The target is subunit PurS of phosphoribosylformylglycinamidine synthase, from a Chloroflexota bacterium.

Target sequence: MVDYYCCFIGGNIIDTWTYCSNVNFFVWKLTLKAKIYISLKPTVSDPEGITIRGALHKLGFDNVKDVRAGKFIELDVEDGEESEINQQVTEMCQKLLSNPIIEDFNFEIQNT

Starting minibinder sequence: FLERAEALIRAGRYKEAKKYADEMYEEVSGAARAGDISDDEYSEFMQIYKYYDSYIRILIVLNQ

Computed backbone of the complex, before any changes:
Amino acid sequence: MVDYYCCFIGGNIIDTWTYCSNVNFFVWKLTLKAKIYISLKPTVSDPEGITIRGALHKLGFDNVKDVRAGKFIELDVEDGEESEINQQVTEMCQKLLSNPIIEDFNFEIQNT
Amino acid sequence: FLERAEALIRAGRYKEAKKYADEMYEEVSGAARAGDISDDEYSEFMQIYKYYDSYIRILIVLNQ
């Protein structure tokens, strides 16, 4: 009686919440997170980085030698074979997310 | 640079706009290495190139 009533009021005790979670949220597919880091090639001058370095020196951080600014892109993709997802993210970077003339990319796939 | 790239974009000629932008990057980067343009001129061009390159690449995909 109390367990049933607690479920309806939302003052639920652990047992009812755990049961509802197990039944209602069992998921066959998960999403994976791809963290994509896009940076200028080392041979490409980075005026933003040069400006940031100058500002850091003015703030008193004179030990900063180099600053490179880049892009961070985060994707949620449907779970699947890791090798297939790696290939898909590589194609995304090559075809759209990076400019191969001036940029390099790397990424990490997070299972959890 | 801006006038021609924008004209190609307005005409829907996105791949041509991309090709033009990349050719200008090669010319400007070569001039910067040779010392034919100032650091300020190179900086201004790079800001514009990075913006338009990203924009044009998206437009190419959306309109294929």

All structures and binding effects described here are computed, and none is measured.

How is V61→F predicted to alter the interaction between the binder and the target? The interaction is diminished. V61, on the binder's third helix, only grazes target L96, and with phenylalanine there the binder has no reliable modelled placement. The ring may be too bulky for this spot, though there are no new contacts to confirm it. The starting design remains the current lead.

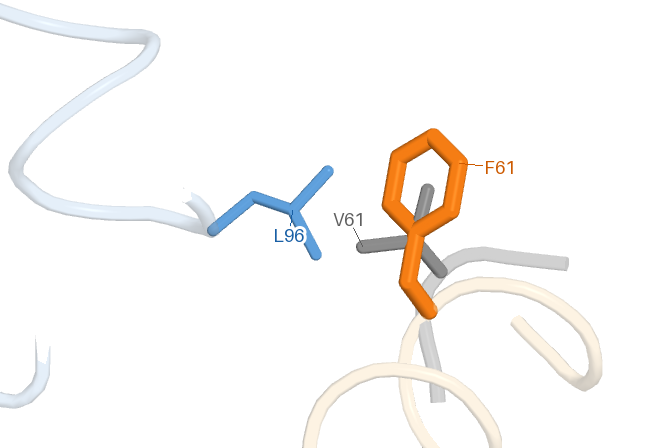
The V61→F edit near target L96, with the old side chain in gray, the new one in orange and the target in blue. In every panel, a dashed line is a polar contact in that particular model; the description keeps to bonds found in a majority of the models.

Is the target expected to be bound less tightly after V61→I? Yes, less tightly. Isoleucine is only one carbon larger than the valine that brushes target L96, yet the docking again becomes uncertain. Both replacements add bulk, which suggests that this position has little room to spare. V61 stays.

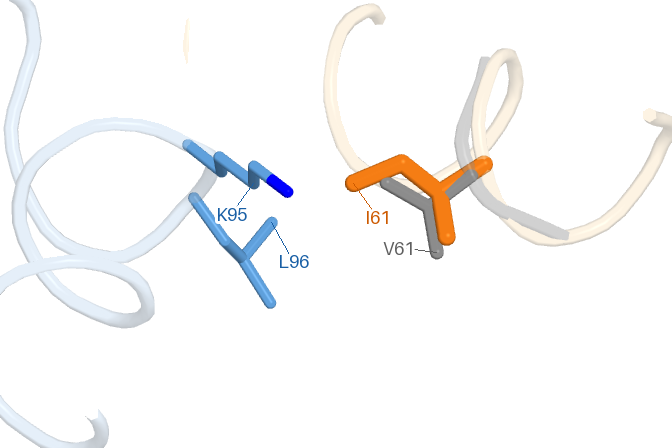
The V61→I edit, shown with target K95 and L96.

Is the binder predicted to bind the target better with S43→A? Yes, better. This third-helix position rests against target P47 before and after the edit. A methyl group probably suits the nonpolar proline ring better than a hydroxyl does, and alanine also favors a helix more than serine. The variant becomes the current lead.

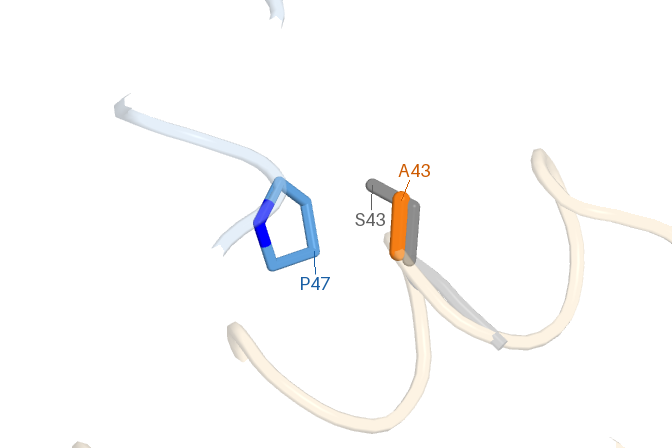
The S43→A edit beside target P47.

What does Q47→Y do to the computed interaction? It leaves it essentially unaltered. Binder Q47, a turn further along the same helix, has no lasting contact with the target, whereas the tyrosine lies against target E48. An added contact does not necessarily bring an advantage, and the current lead keeps Q47.

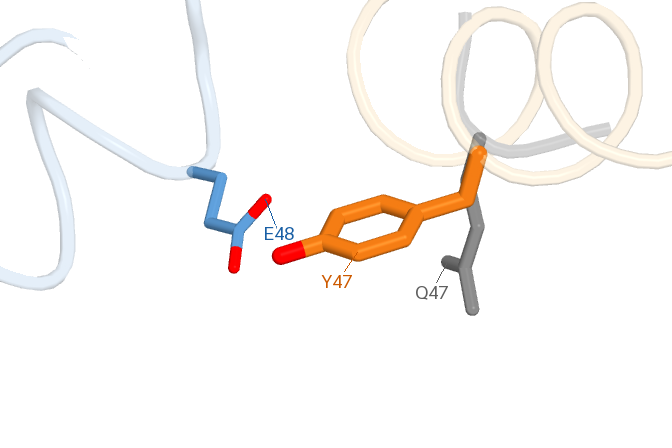
The Q47→Y edit beside target E48.

Will predicted binding be less tight after Y25→D, Y42→R and Y49→F together? Yes, far less tight. In the current lead, Y25 on the second helix covers target I101 and I102. On the third helix, Y42 lies against target S45 and P47, while Y49 touches target I102 and hydrogen-bonds to target N99.

The variant cannot be placed on the target with confidence. Putting charges where rings meet largely nonpolar surface is plausibly costly, as is removing the hydroxyl of Y49, but the loss cannot be assigned to any one edit. All three are discarded.

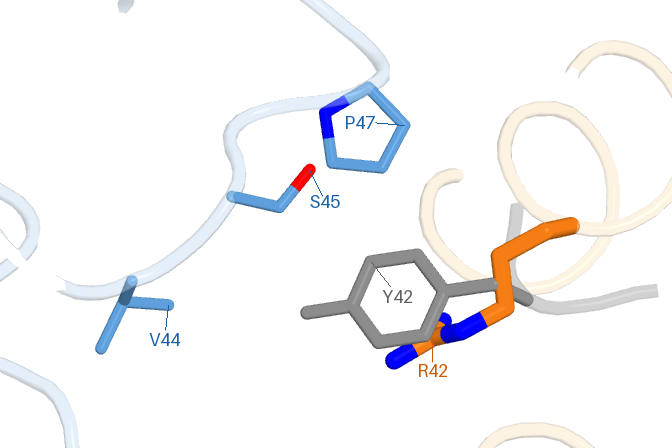
The Y42→R edit, shown with target V44, S45 and P47.

Does the binder bind better in the model with E26→Y, Q47→Y and I48→K? Yes, better. On the second helix, E26 hardly reaches target I101, while Y26 settles against it. Binder Y47 again meets target E48, and binder position 48 makes no persistent contact as either isoleucine or lysine.

Q47→Y made little difference alone, so the gain may come from the other edits or from the combination, and this variant cannot tell which. All three pass into the current lead.

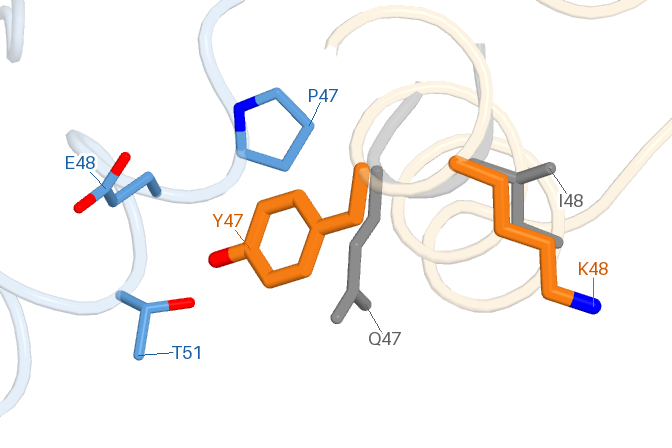
The Q47→Y and I48→K edits, shown with target P47, E48 and T51.

How does R57→T change the predicted interaction? The interaction is diminished. From the third helix, R57 hydrogen-bonds to the backbone of target L96 and S98 and leans on target L96 and N99. Threonine keeps only the packing against L96. The edit removes a positive charge from the vicinity of target K71, but any relief from repulsion seems to be outweighed by the loss of arginine's reach and hydrogen bonds. R57 is retained.

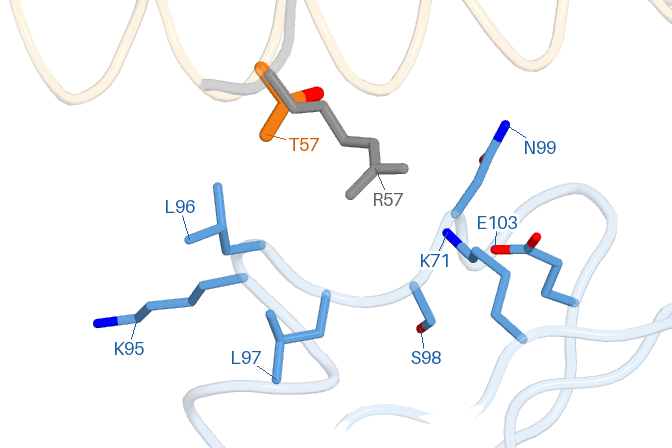
The R57→T edit, shown with target K71, K95, L96, L97, S98, N99 and E103.

Is a looser hold on the target predicted after S54→P? No, a tighter one. Serine and proline alike only skim target K71, so the contacts do not explain the gain. Proline lacks a backbone NH and usually bends or destabilizes a helix, which makes this result within the third helix a poor basis for a general rule. P54 joins the current lead.

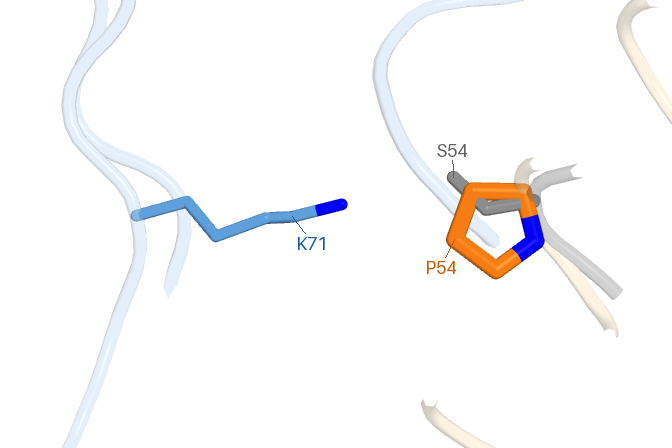
The S54→P edit near target K71.

Is binding expected to be better with D53→I? No, much worse. D53, on the third helix, both touches and hydrogen-bonds to target N99. Isoleucine still touches it but cannot form the bond. Binder R57 also shifts, moving away from target K71 and losing its bond to the L96 backbone and its packing against N99.

New hydrogen bonds appear, from binder K50 to the target A69 backbone, binder Y51 to target E48 and binder R57 to the target Q94 backbone, but they do not make up the loss. The aspartate probably helps organize the polar contacts around N99, and it stays.

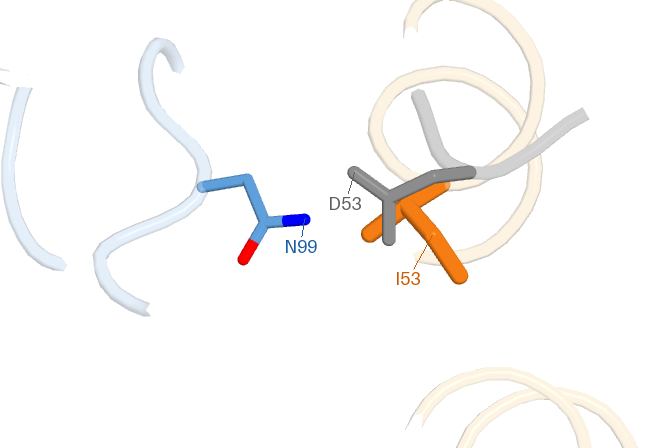
The D53→I edit beside target N99.

What effect is Y55→Q computed to have on the interaction? The interaction is enhanced. Neither side chain at this third-helix position makes a sustained contact with the target, so the interface offers no explanation. The effect may be indirect, acting through the binder's own structure. Q55 is carried into the current lead.

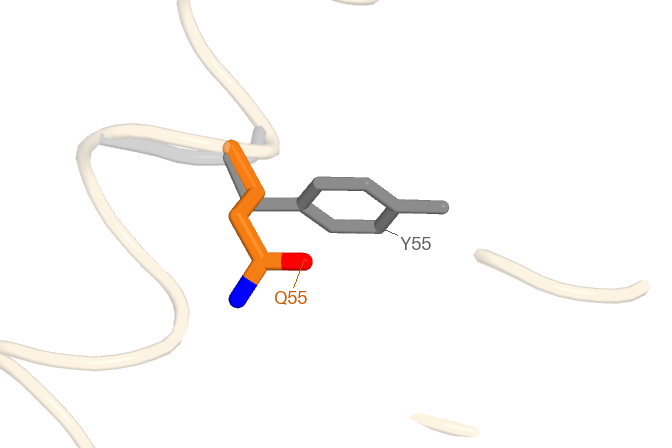
The Y55→Q edit, with no target residue close enough to be drawn.

Will the target be held less tightly in the model after A43→R? Yes, less tightly. Arginine still meets target P47, but its surroundings change. Binder Y42 loses its packing against P47 and its hydrogen bond to the target S45 backbone, and binder K50 loses the salt bridge it makes with target E48 in the current lead. A new bond from binder Y47 to the target P47 backbone does not compensate.

Alanine outperforms both serine and arginine here, so a small nonpolar side chain probably lets the helix sit best against this part of the target. A43 is kept.

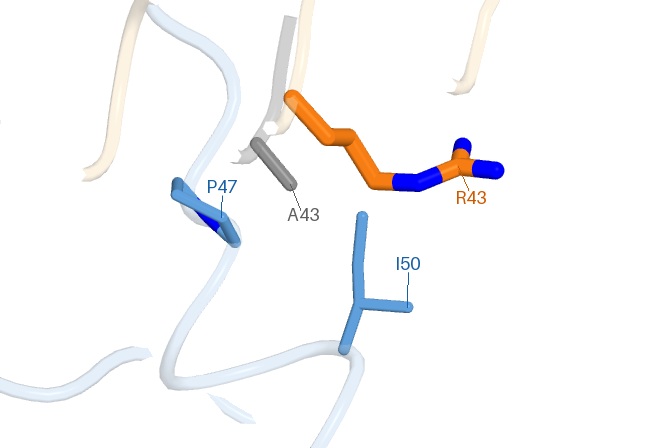
The A43→R edit, shown with target P47 and I50.

Is the binder predicted to bind better with Y25→F, K50→Y and D53→T? No, far worse. F25 preserves the packing against target I101 and I102. Y50 gives up the salt bridge to target E48, instead lying against target L40, K71, I102 and E103 and hydrogen-bonding to E103. T53 loses the hydrogen bond to target N99 and scarcely touches that residue, while binder R57 loses its bond to the target S98 backbone.

The broad footprint of Y50 does not rescue the variant. The lost polar contacts are plausible causes, consistent with D53→I, but the individual effects cannot be separated. None of these edits is adopted.

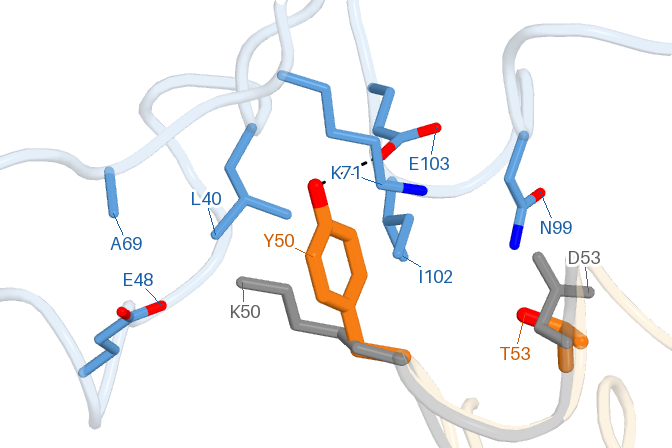
The K50→Y and D53→T edits, shown with target L40, E48, A69, K71, N99, I102 and E103.

How is Y49→F, on its own, expected to alter the interaction? The interaction is diminished. Phenylalanine keeps the ring against target I102 but lacks the hydroxyl that bonds to target N99, and binder R57 picks up packing against target S98 without offsetting the loss. Because the two side chains differ only by that hydroxyl, the comparison points to the hydrogen bond as a real contributor in the model. Y49 remains.

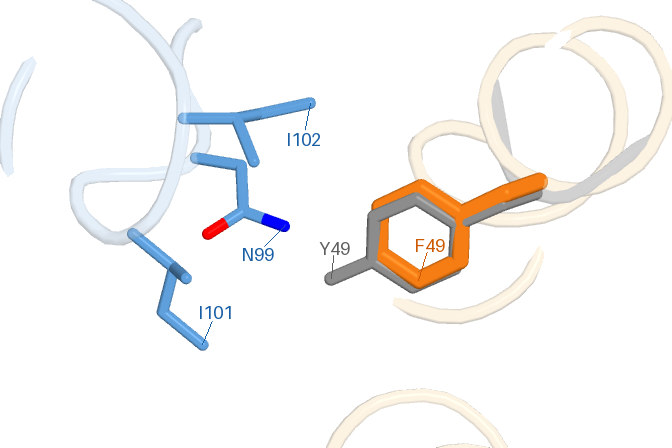
The Y49→F edit, shown with target N99, I101 and I102.

Is predicted binding less tight after I58→V? No, about equally tight. Both side chains make only glancing contact with target L96 from the third helix, so the carbon that is removed appears to do little at the interface. The current lead keeps I58.

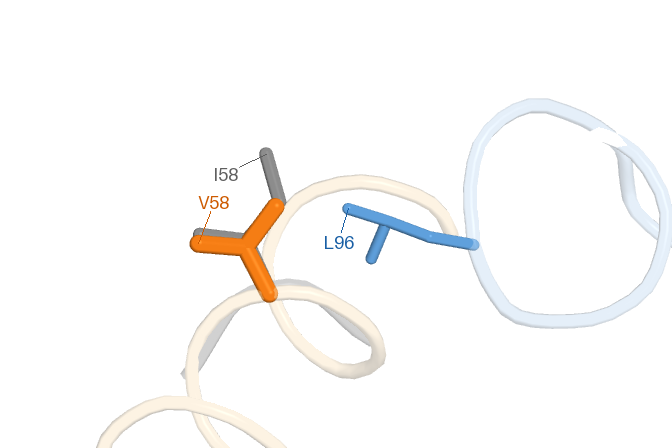
The I58→V edit near target L96.

Does computed binding get better with Y26→K? No, it stays about the same. The tyrosine lies against target I101, and the lysine has no consistent contact with the target. That packing seems dispensable, perhaps because binder D22 and Y25 also cover I101. With nothing gained, Y26 stays.

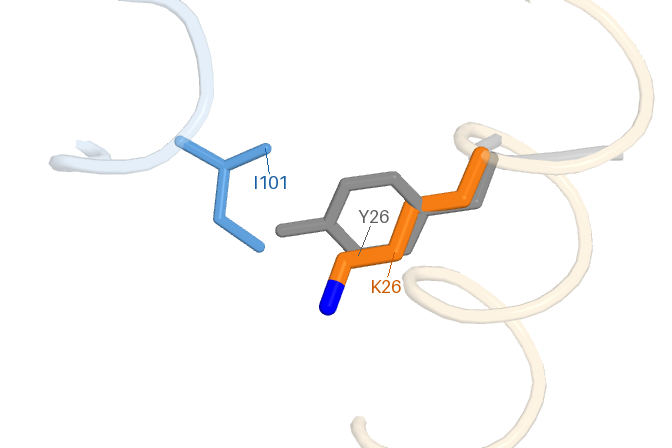
The Y26→K edit near target I101.

How does Y26→E, which restores the starting residue, affect the predicted interaction? It leaves it largely unaltered. Glutamate only brushes target I101, yet it does about as well as tyrosine. Position 26 thus accepts a ring or either charge, and the earlier gain from E26→Y, Q47→Y and I48→K is hard to credit to Y26 alone. The current lead is unchanged.

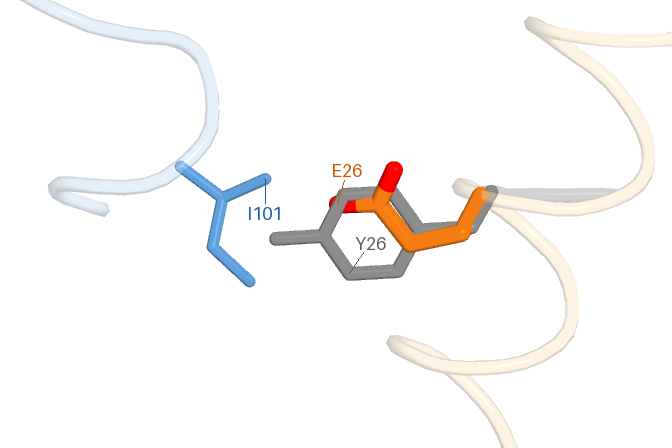
The Y26→E edit near target I101.

Will the modelled binder hold the target less tightly after Y42→F? No, about as tightly. Phenylalanine loses the hydrogen bond to the target S45 backbone but still lies against target S45 and P47. The ring appears to do the useful work here, in contrast to binder position 49, where removing the same hydroxyl carries a cost. The current lead retains Y42.

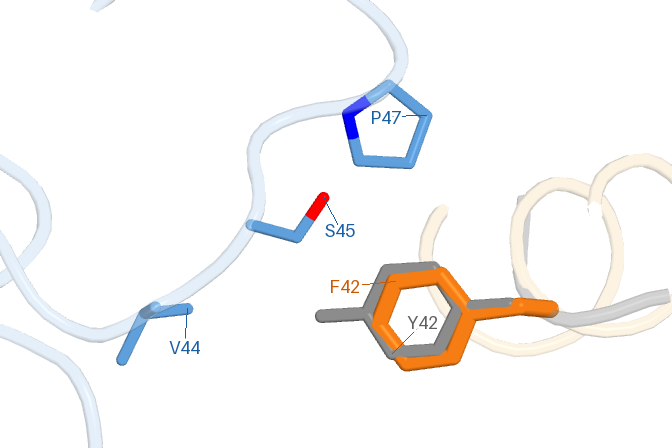
The Y42→F edit, shown with target V44, S45 and P47.

Is better binding predicted with K50→G? No, it is much worse. Glycine makes no stable contact with the target, so the salt bridge to target E48 disappears. Binder Y42 also loses its bond to the target S45 backbone and its packing against target P47. The missing charge pair probably matters, but glycine also loosens helices, and both effects may contribute. K50 stays.

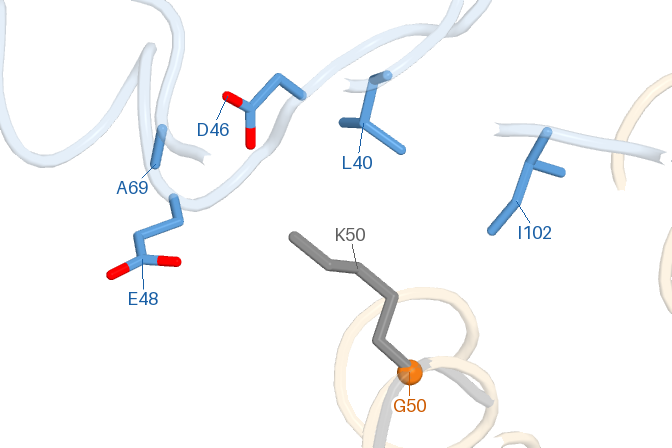
The K50→G edit, shown with target L40, D46, E48, A69 and I102.

The best design overall carries E26→Y, S43→A, Q47→Y, I48→K, S54→P and Y55→Q. It has a confidently modelled interface and is predicted to bind far better than the starting design.

Final sequence: FLERAEALIRAGRYKEAKKYADEMYYEVSGAARAGDISDDEYAEFMYKYKYYDPQIRILIVLNQ

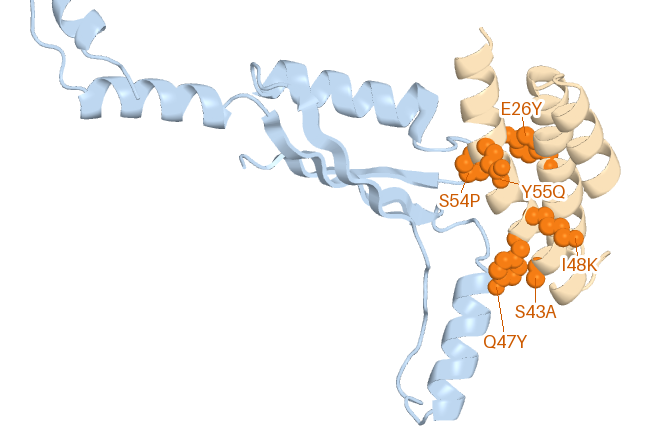
The whole final complex, with the target in pale blue, the binder in pale orange and the side chains that differ from the start as orange spheres.

For this target, the predictions favor a helix that joins a polar cluster around target N99 to close packing at target P47. At the polar end, they favor binder Y49 with its hydroxyl and D53, both hydrogen-bonded to N99, along with a long R57 that reaches the backbone of target L96 and S98. At the other end, they favor a small nonpolar residue at binder position 43, an aromatic ring at 42, where tyrosine and phenylalanine both serve, and a lysine at 50 paired with target E48.

Binder D22 and Y25 cover target I101, with Y25 also reaching I102, although neither is tested alone. Position 26 is permissive, and 58 accepts isoleucine or valine. P54 and Q55 are favored for reasons the contacts do not reveal, and K48 only as part of a combination.

The predictions disfavor extra bulk at binder position 61, a long charged side chain at 43, glycine at 50, and edits that strip the hydrogen-bonding groups from 49, 53 or 57. They favor preserving those polar contacts over trading them for more hydrophobic packing.